Client: Which surface of the target, the FimD/PapC C-terminal domain-containing protein from Vitreoscilla massiliensis, does my nanobody cover?

Target: MAPYSGAAVKVKFETKRGYPVLISLAPEVSLPLGAEVLDENNEVVGMVGQGNQLYVRVSKVQGVLRIANAACKIVYDISDVSEQDQLIRLRGVCRNEEA

Starting nanobody: QVQLVESGGGLVQAGGSLRLSCTASGRTDGIIILAWFRQAPGKEREFLATVVPSDDSTYYMDSVKGRFTISRDKGKNTVYLQMDSLKPEDTAVYYCTALDLSGGFFLYWGQGTQVTVSS

Here is the predicted structure of the unmutated complex.
Amino acid sequence: MAPYSGAAVKVKFETKRGYPVLISLAPEVSLPLGAEVLDENNEVVGMVGQGNQLYVRVSKVQGVLRIANAACKIVYDISDVSEQDQLIRLRGVCRNEEA
Amino acid sequence: QVQLVESGGGLVQAGGSLRLSCTASGRTDGIIILAWFRQAPGKEREFLATVVPSDDSTYYMDSVKGRFTISRDKGKNTVYLQMDSLKPEDTAVYYCTALDLSGGFFLYWGQGTQVTVSS
Repeated sequence: MAPYSGAAVKVKFETKRGYPVLISLAPEVSLPLGAEVLDENNEVVGMVGQGNQLYVRVSKVQGVLRIANAACKIVYDISDVSEQDQLIRLRGVCRNEEA
Repeated sequence: QVQLVESGGGLVQAGGSLRLSCTASGRTDGIIILAWFRQAPGKEREFLATVVPSDDSTYYMDSVKGRFTISRDKGKNTVYLQMDSLKPEDTAVYYCTALDLSGGFFLYWGQGTQVTVSS
């Protein structure tokens, strides 16, 4: 845990928390480029980029993500990662969405 | 830091056209996705179209494909949404969004521009 003395972060508290995660999905998956990635609370946490990569910033060390406009849920677990502020890279699997 | 400002909204008759603009300012060299969304009163936000700045690849949702065109002016850091064959159902606030890689995957939104399509 990095020390939080507050000077640079206090003004920007509402927007700068969490773990930046790059999730790569199999090339066979077809995803809407630019679609939102949602967490379990239906809050937007990221976006689908090129190459089936999800660019997300998550607040929990494990959870389920859903891609808007696609039948795709991704379970993630970053609890073994020791560095919160570094980019975390994962491989993900799209599972059927039974919305 | 990225700031997005949308413009070009207004009142238009059904069947008409509008061109929306979104100008990005600040530290824009980390932006890897520019997209347009809209939100009508009482409805959820709807994703419309995307352009990728690095190669100008585009993507359109079926609801607007063939009627809307996303494009960029590389020199002005501006993304456009050309909207043709407008319908009353297109009435909404239109938002530009940007995904920025600098400092870890931040989404930025503009304040939106109102489009009203009268029948």

Consultant: Mostly strands, with adjoining loops. The target offers hydrophobic L33, M47 and Y55, alongside polar Q50 and charged E36 and R57. All structures and outcomes here are computed, not measured. Numbering is sequential along each chain, without an antibody scheme.

Client: Is the G103S mutant, in CDR3, a stronger binder than the parent, our best design so far?

Consultant: No, it is predicted to be far weaker. The backbone of G103 hydrogen-bonds to target R57, whereas the mutant has no reliable placement. Glycine may allow a bend that serine resists.

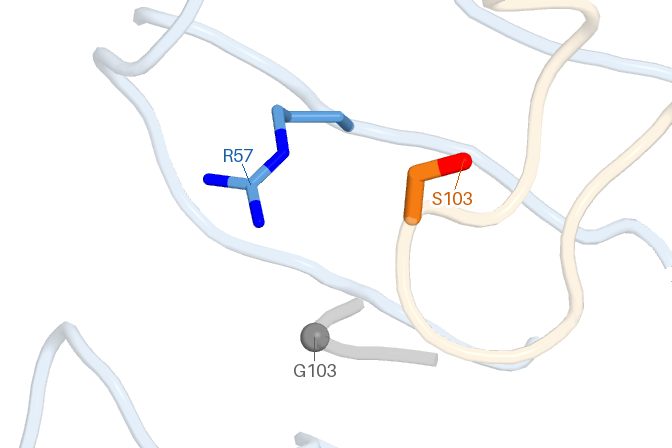
G103S overlaid on the parent's pose by target R57, with the old side chain gray, the new orange and the target blue. Only one of the repeated predictions is pictured each time, with dashes for its possible hydrogen bonds; the discussion ignores those that don't recur across predictions.

Client: I'm worried F106R, also in CDR3, might wreck binding. Should I be?

Consultant: Yes, binding is predicted to worsen sharply. F106 rests against target R57, and with arginine no convincing complex forms. Charge repulsion may contribute, at least in this parent.

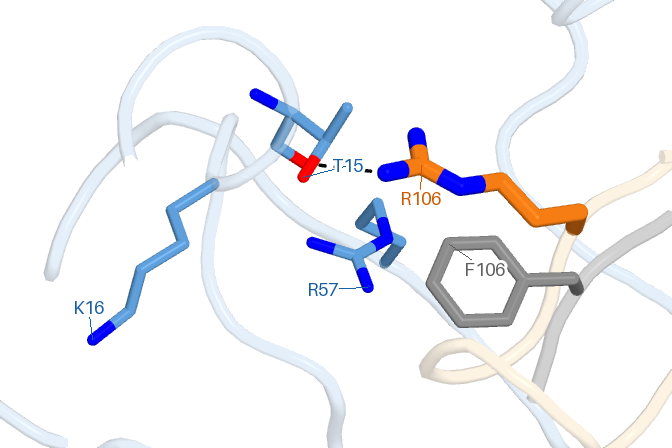
F106R with target T15, K16 and R57.

Client: Tell me whether T28I in CDR1 affects binding.

Consultant: It seems to: predicted binding improves, making this the parent. Neither side chain steadily touches the target, so contacts don't explain the gain.

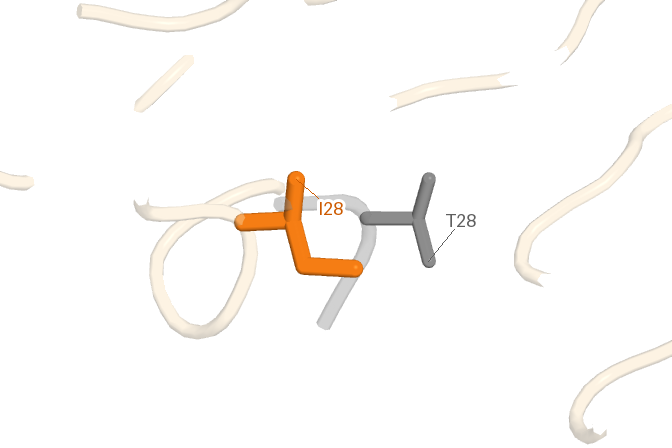
T28I, with no target residue near enough to draw.

Client: Predict the outcome of I32L, S54K, S57T and F106R together.

Consultant: Complex formation is predicted to be favoured, and all four carry forward. Binder L32 still meets target Y55, T57 keeps the hydrogen bond to Q50, and K54 gives up a faint touch there. Binder T97 and L107 gain target M47 and V44 respectively, while L101 leaves Y55. R106 sits near the like-charged target R57, so its cost evidently depends on context. No single swap can take the credit.

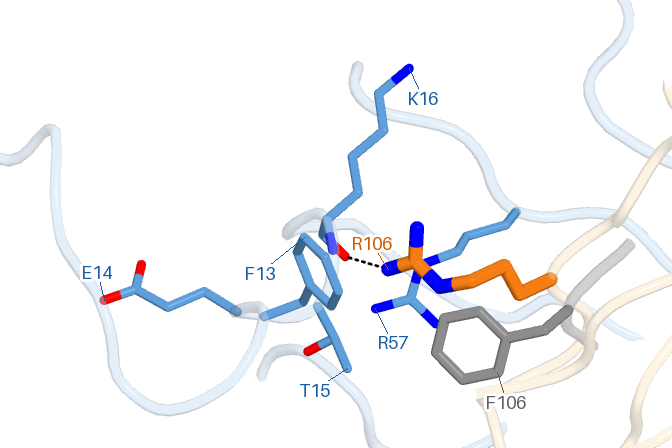
F106R with target residues F13 to K16 and R57.

Client: Does combining V52I, L99M, R106H and L107P make a stronger binder?

Consultant: No, weaker in the prediction. Binder I52 and M99 keep the old contacts, M99 adding target G46, and H106 disengages from R57. P107 loses leucine's hold on target V44, G46 and M47, while binder F37 and T97 also leave M47. That thinner packing may be responsible, though the swaps aren't separated.

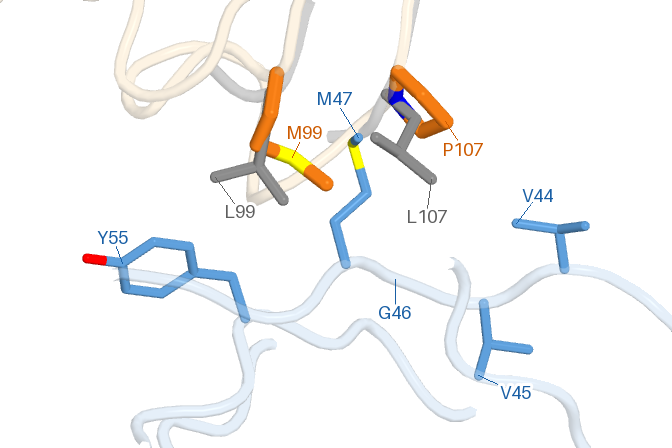
L99M and L107P with target residues V44 to M47 and Y55.

Client: Should I worry about T50F in CDR2?

Consultant: Yes, modelled binding is much worse, with no dependable pose. T50 nestles against target L33 and G34 and hydrogen-bonds to the L33 backbone. Phenylalanine lacks the hydroxyl and is probably too bulky.

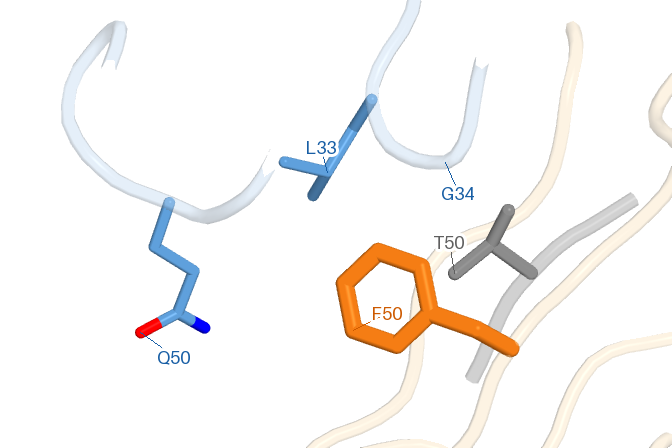
T50F with target L33, G34 and Q50.

Client: Does L99G in CDR3 affect binding?

Consultant: It seems to: predicted binding falls steeply. L99 lies against target M47 and Y55, and the mutant finds no settled position. Removing the side chain likely leaves a hydrophobic gap.

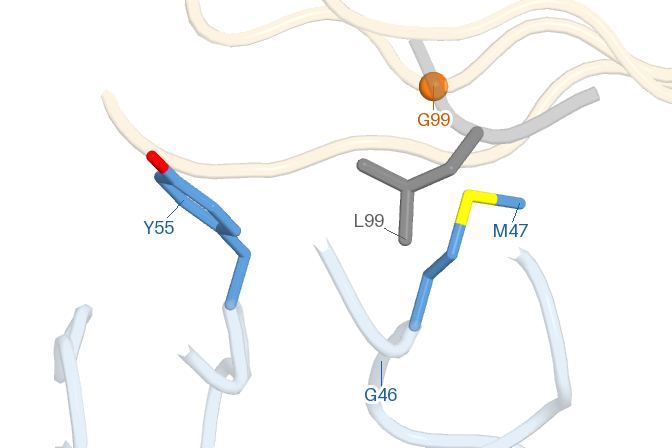
L99G with target G46, M47 and Y55.

Client: What do you predict for L99F?

Consultant: Complex formation is predicted to be disfavoured, though less severely. The ring still reaches target M47 and Y55, and binder L101 regains Y55. However, binder F37 and T97 lose M47, and F105 loses V21. The extra bulk may displace its neighbours.

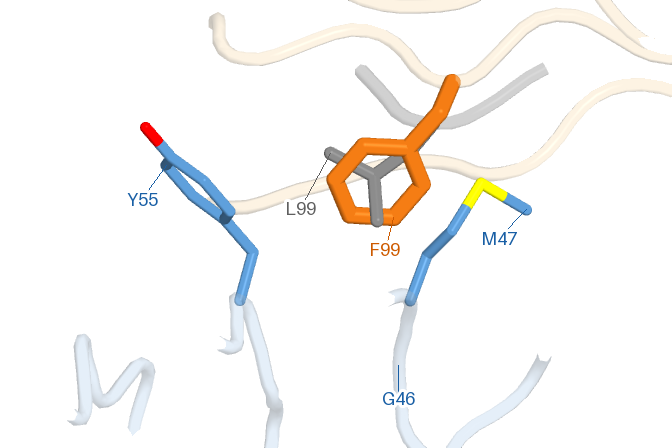
L99F with target G46, M47 and Y55.

Client: Is a mutant with I33M, T50A, T57M and Y59F stronger than the parent?

Consultant: No, it is expected to be far weaker, and cannot be placed reliably. In the parent, I33 meets target M47, Y59 covers P32 and L33, and T50 and T57 make hydrogen bonds. Losing both threonine hydroxyls could matter, but any of the four swaps might contribute.

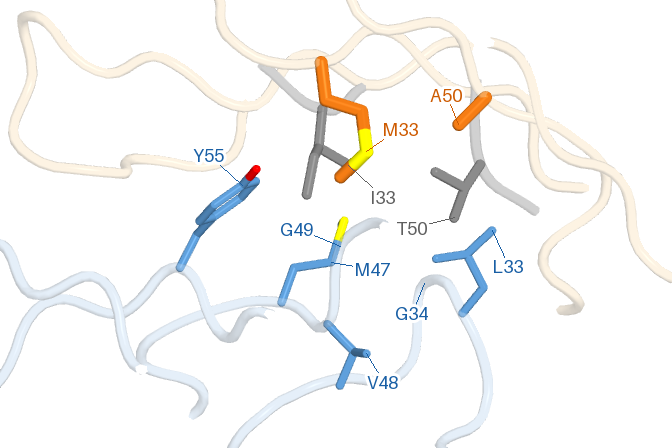
I33M and T50A with target L33, G34, M47 and Y55.

Client: Might T50F, L99F, G103Y and L107I together wreck binding?

Consultant: Yes, a large loss is predicted, without a credible complex. The parent's contacts at target L33, M47 and R57 are all in play. T50F and L99F each hurt alone, so this says little about the other two.

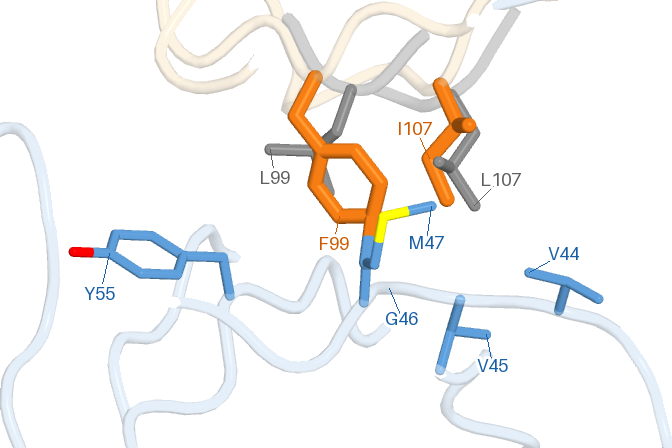
L107I and L99F with target residues V44 to M47 and Y55.

Client: Tell me whether I33P in CDR1 changes binding.

Consultant: It seems to: computed binding weakens greatly. Isoleucine leans on target M47, while the proline mutant has no clear pose. Proline offers less reach and may distort the backbone.

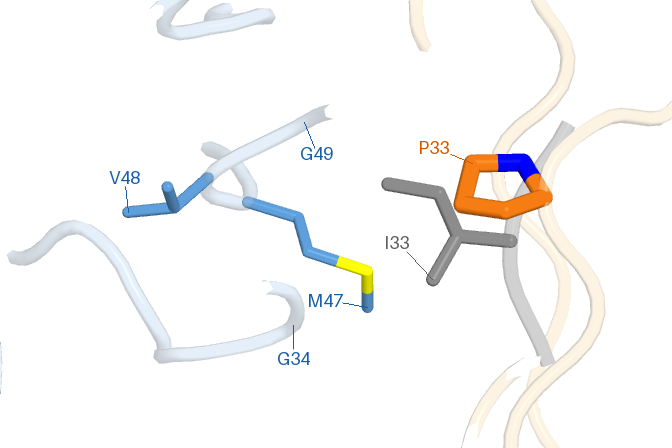
I33P with target G34 and residues M47 to G49.

Client: Predict the outcome of R106Y.

Consultant: Complex formation is predicted to be essentially unaffected, so R106 stays. Tyrosine removes the like-charge pairing, touches target T15 and R57, and hydrogen-bonds to R57. Binder L101 regains target Y55, but L107 loses V44. Better-looking local chemistry need not improve the whole interface.

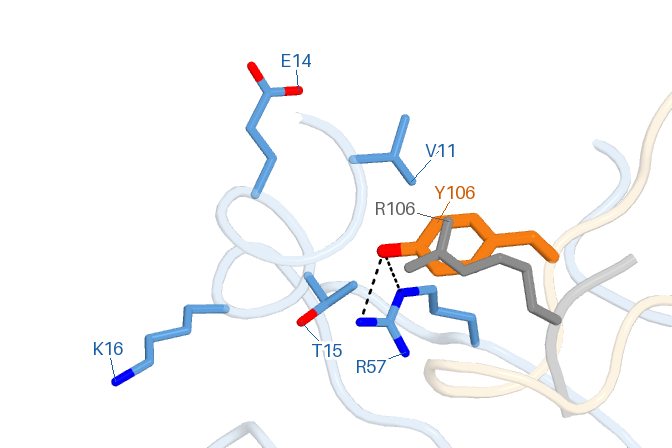
R106Y with target E14, T15, K16 and R57.

Client: Is the G104D mutant, in CDR3, stronger?

Consultant: No, far weaker as modelled. Its backbone hydrogen bond to target R57 survives, so that contact doesn't explain the drop. Aspartate may strain the loop or sit poorly near target E14.

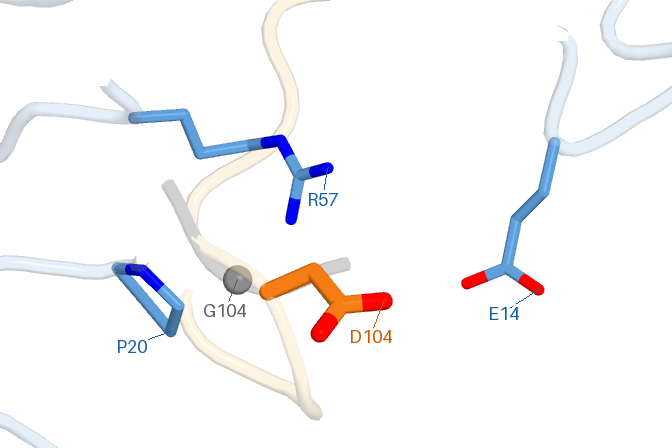
G104D with target E14, P20 and R57.

Client: I'm uneasy about L101S in CDR3. Should I be?

Consultant: No, it is predicted to enhance binding, and becomes the parent. Neither residue holds a steady target contact here, but binder I33 gains target Y55 and G103 recovers its backbone hydrogen bond to R57. The smaller, polar side chain may let the loop settle.

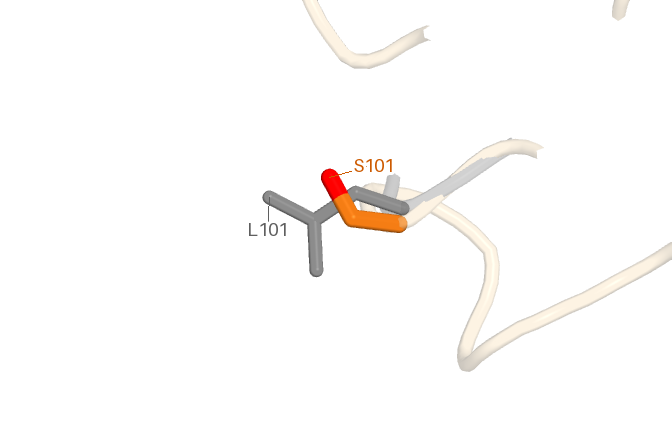
L101S, with no target residue within drawing range.

Client: Does L99G affect binding in this parent?

Consultant: It appears to: predicted binding again drops heavily, with no trustworthy placement. Leucine now spans target G46, M47 and Y55, and glycine presumably leaves that patch uncovered.

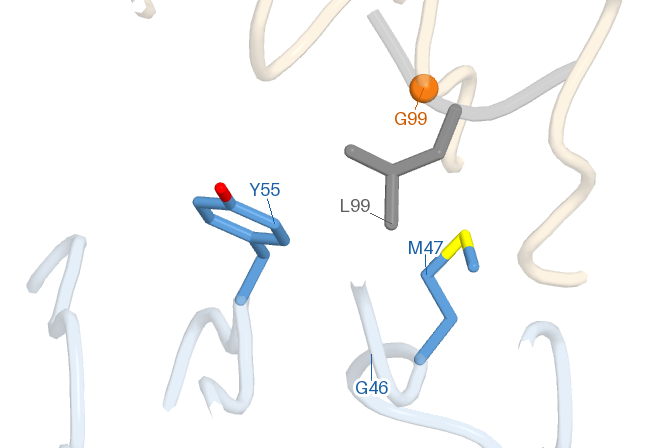
L99G in the updated parent, with target G46, M47 and Y55.

Client: What outcome do you expect from I33V, A35M, G103S and L107I?

Consultant: Complex formation is predicted to be strongly disfavoured, and the pose is uncertain. The parent's I33, L107 and, faintly, A35 all touch target M47, so its surroundings change on several sides. G103S also hurt alone earlier, so blame can't be assigned.

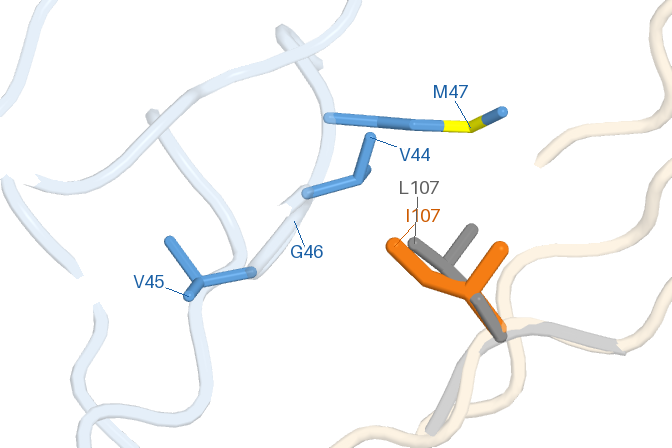
L107I superimposed on the parent's pose, with target residues V44 to M47.

Client: Is I33H stronger than the parent?

Consultant: No, it is predicted to be much weaker. Histidine keeps target Y55 but trades M47 for L33 and G49. Binder T50 loses its hydrogen bond, V52 leaves target L33, and L99 leaves G46. A polar ring seems to disturb packing that isoleucine supports.

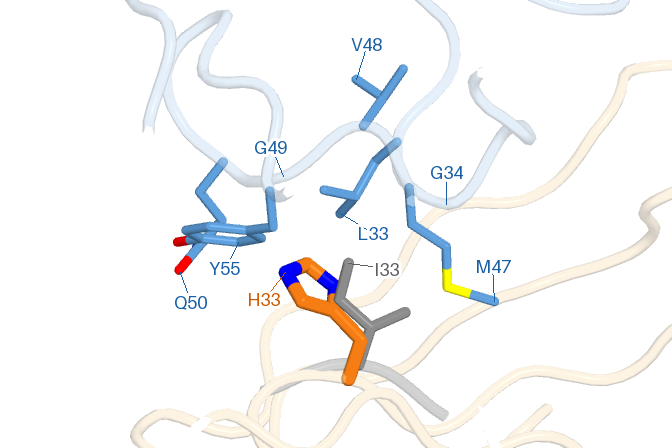
I33H with target L33, M47, G49 and Y55.

Client: Which design comes out best?

Consultant: The one carrying T28I, I32L, S54K, S57T, L101S and F106R. It has a confidently modelled interface and is predicted to bind far better than the start.

Final nanobody: QVQLVESGGGLVQAGGSLRLSCTASGRIDGILILAWFRQAPGKEREFLATVVPKDDTTYYMDSVKGRFTISRDKGKNTVYLQMDSLKPEDTAVYYCTALDSSGGFRLYWGQGTQVTVSS

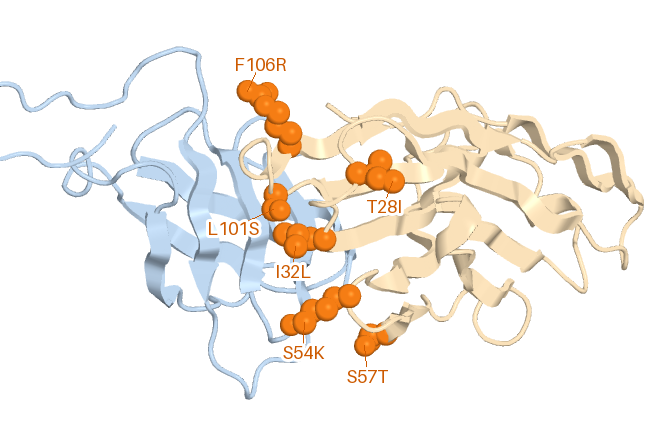
The final complex, with the target pale blue, the binder pale orange and changed side chains as orange spheres.

Client: So what does this target want from a binder?

Consultant: The predictions favour aliphatic side chains around target M47 and Y55, especially binder I33 and L99, with L107 alongside. They favour small, hydrogen-bonding T50 against target L33, and glycines at binder 103 and 104, whose backbones meet R57. Position 106 accepts arginine or tyrosine in the later background, and serine beats leucine at 101.

Binder F105 covers a hydrophobic patch including target P20, L22 and Y55, R45 forms a salt bridge with E36, and D55 hydrogen-bonds to Q50. None of these three is varied, so their importance is inferred from contacts alone.

The predictions argue against proline or histidine at binder 33, a bulky ring at 50, glycine or phenylalanine at 99, and replacing either glycine beside target R57.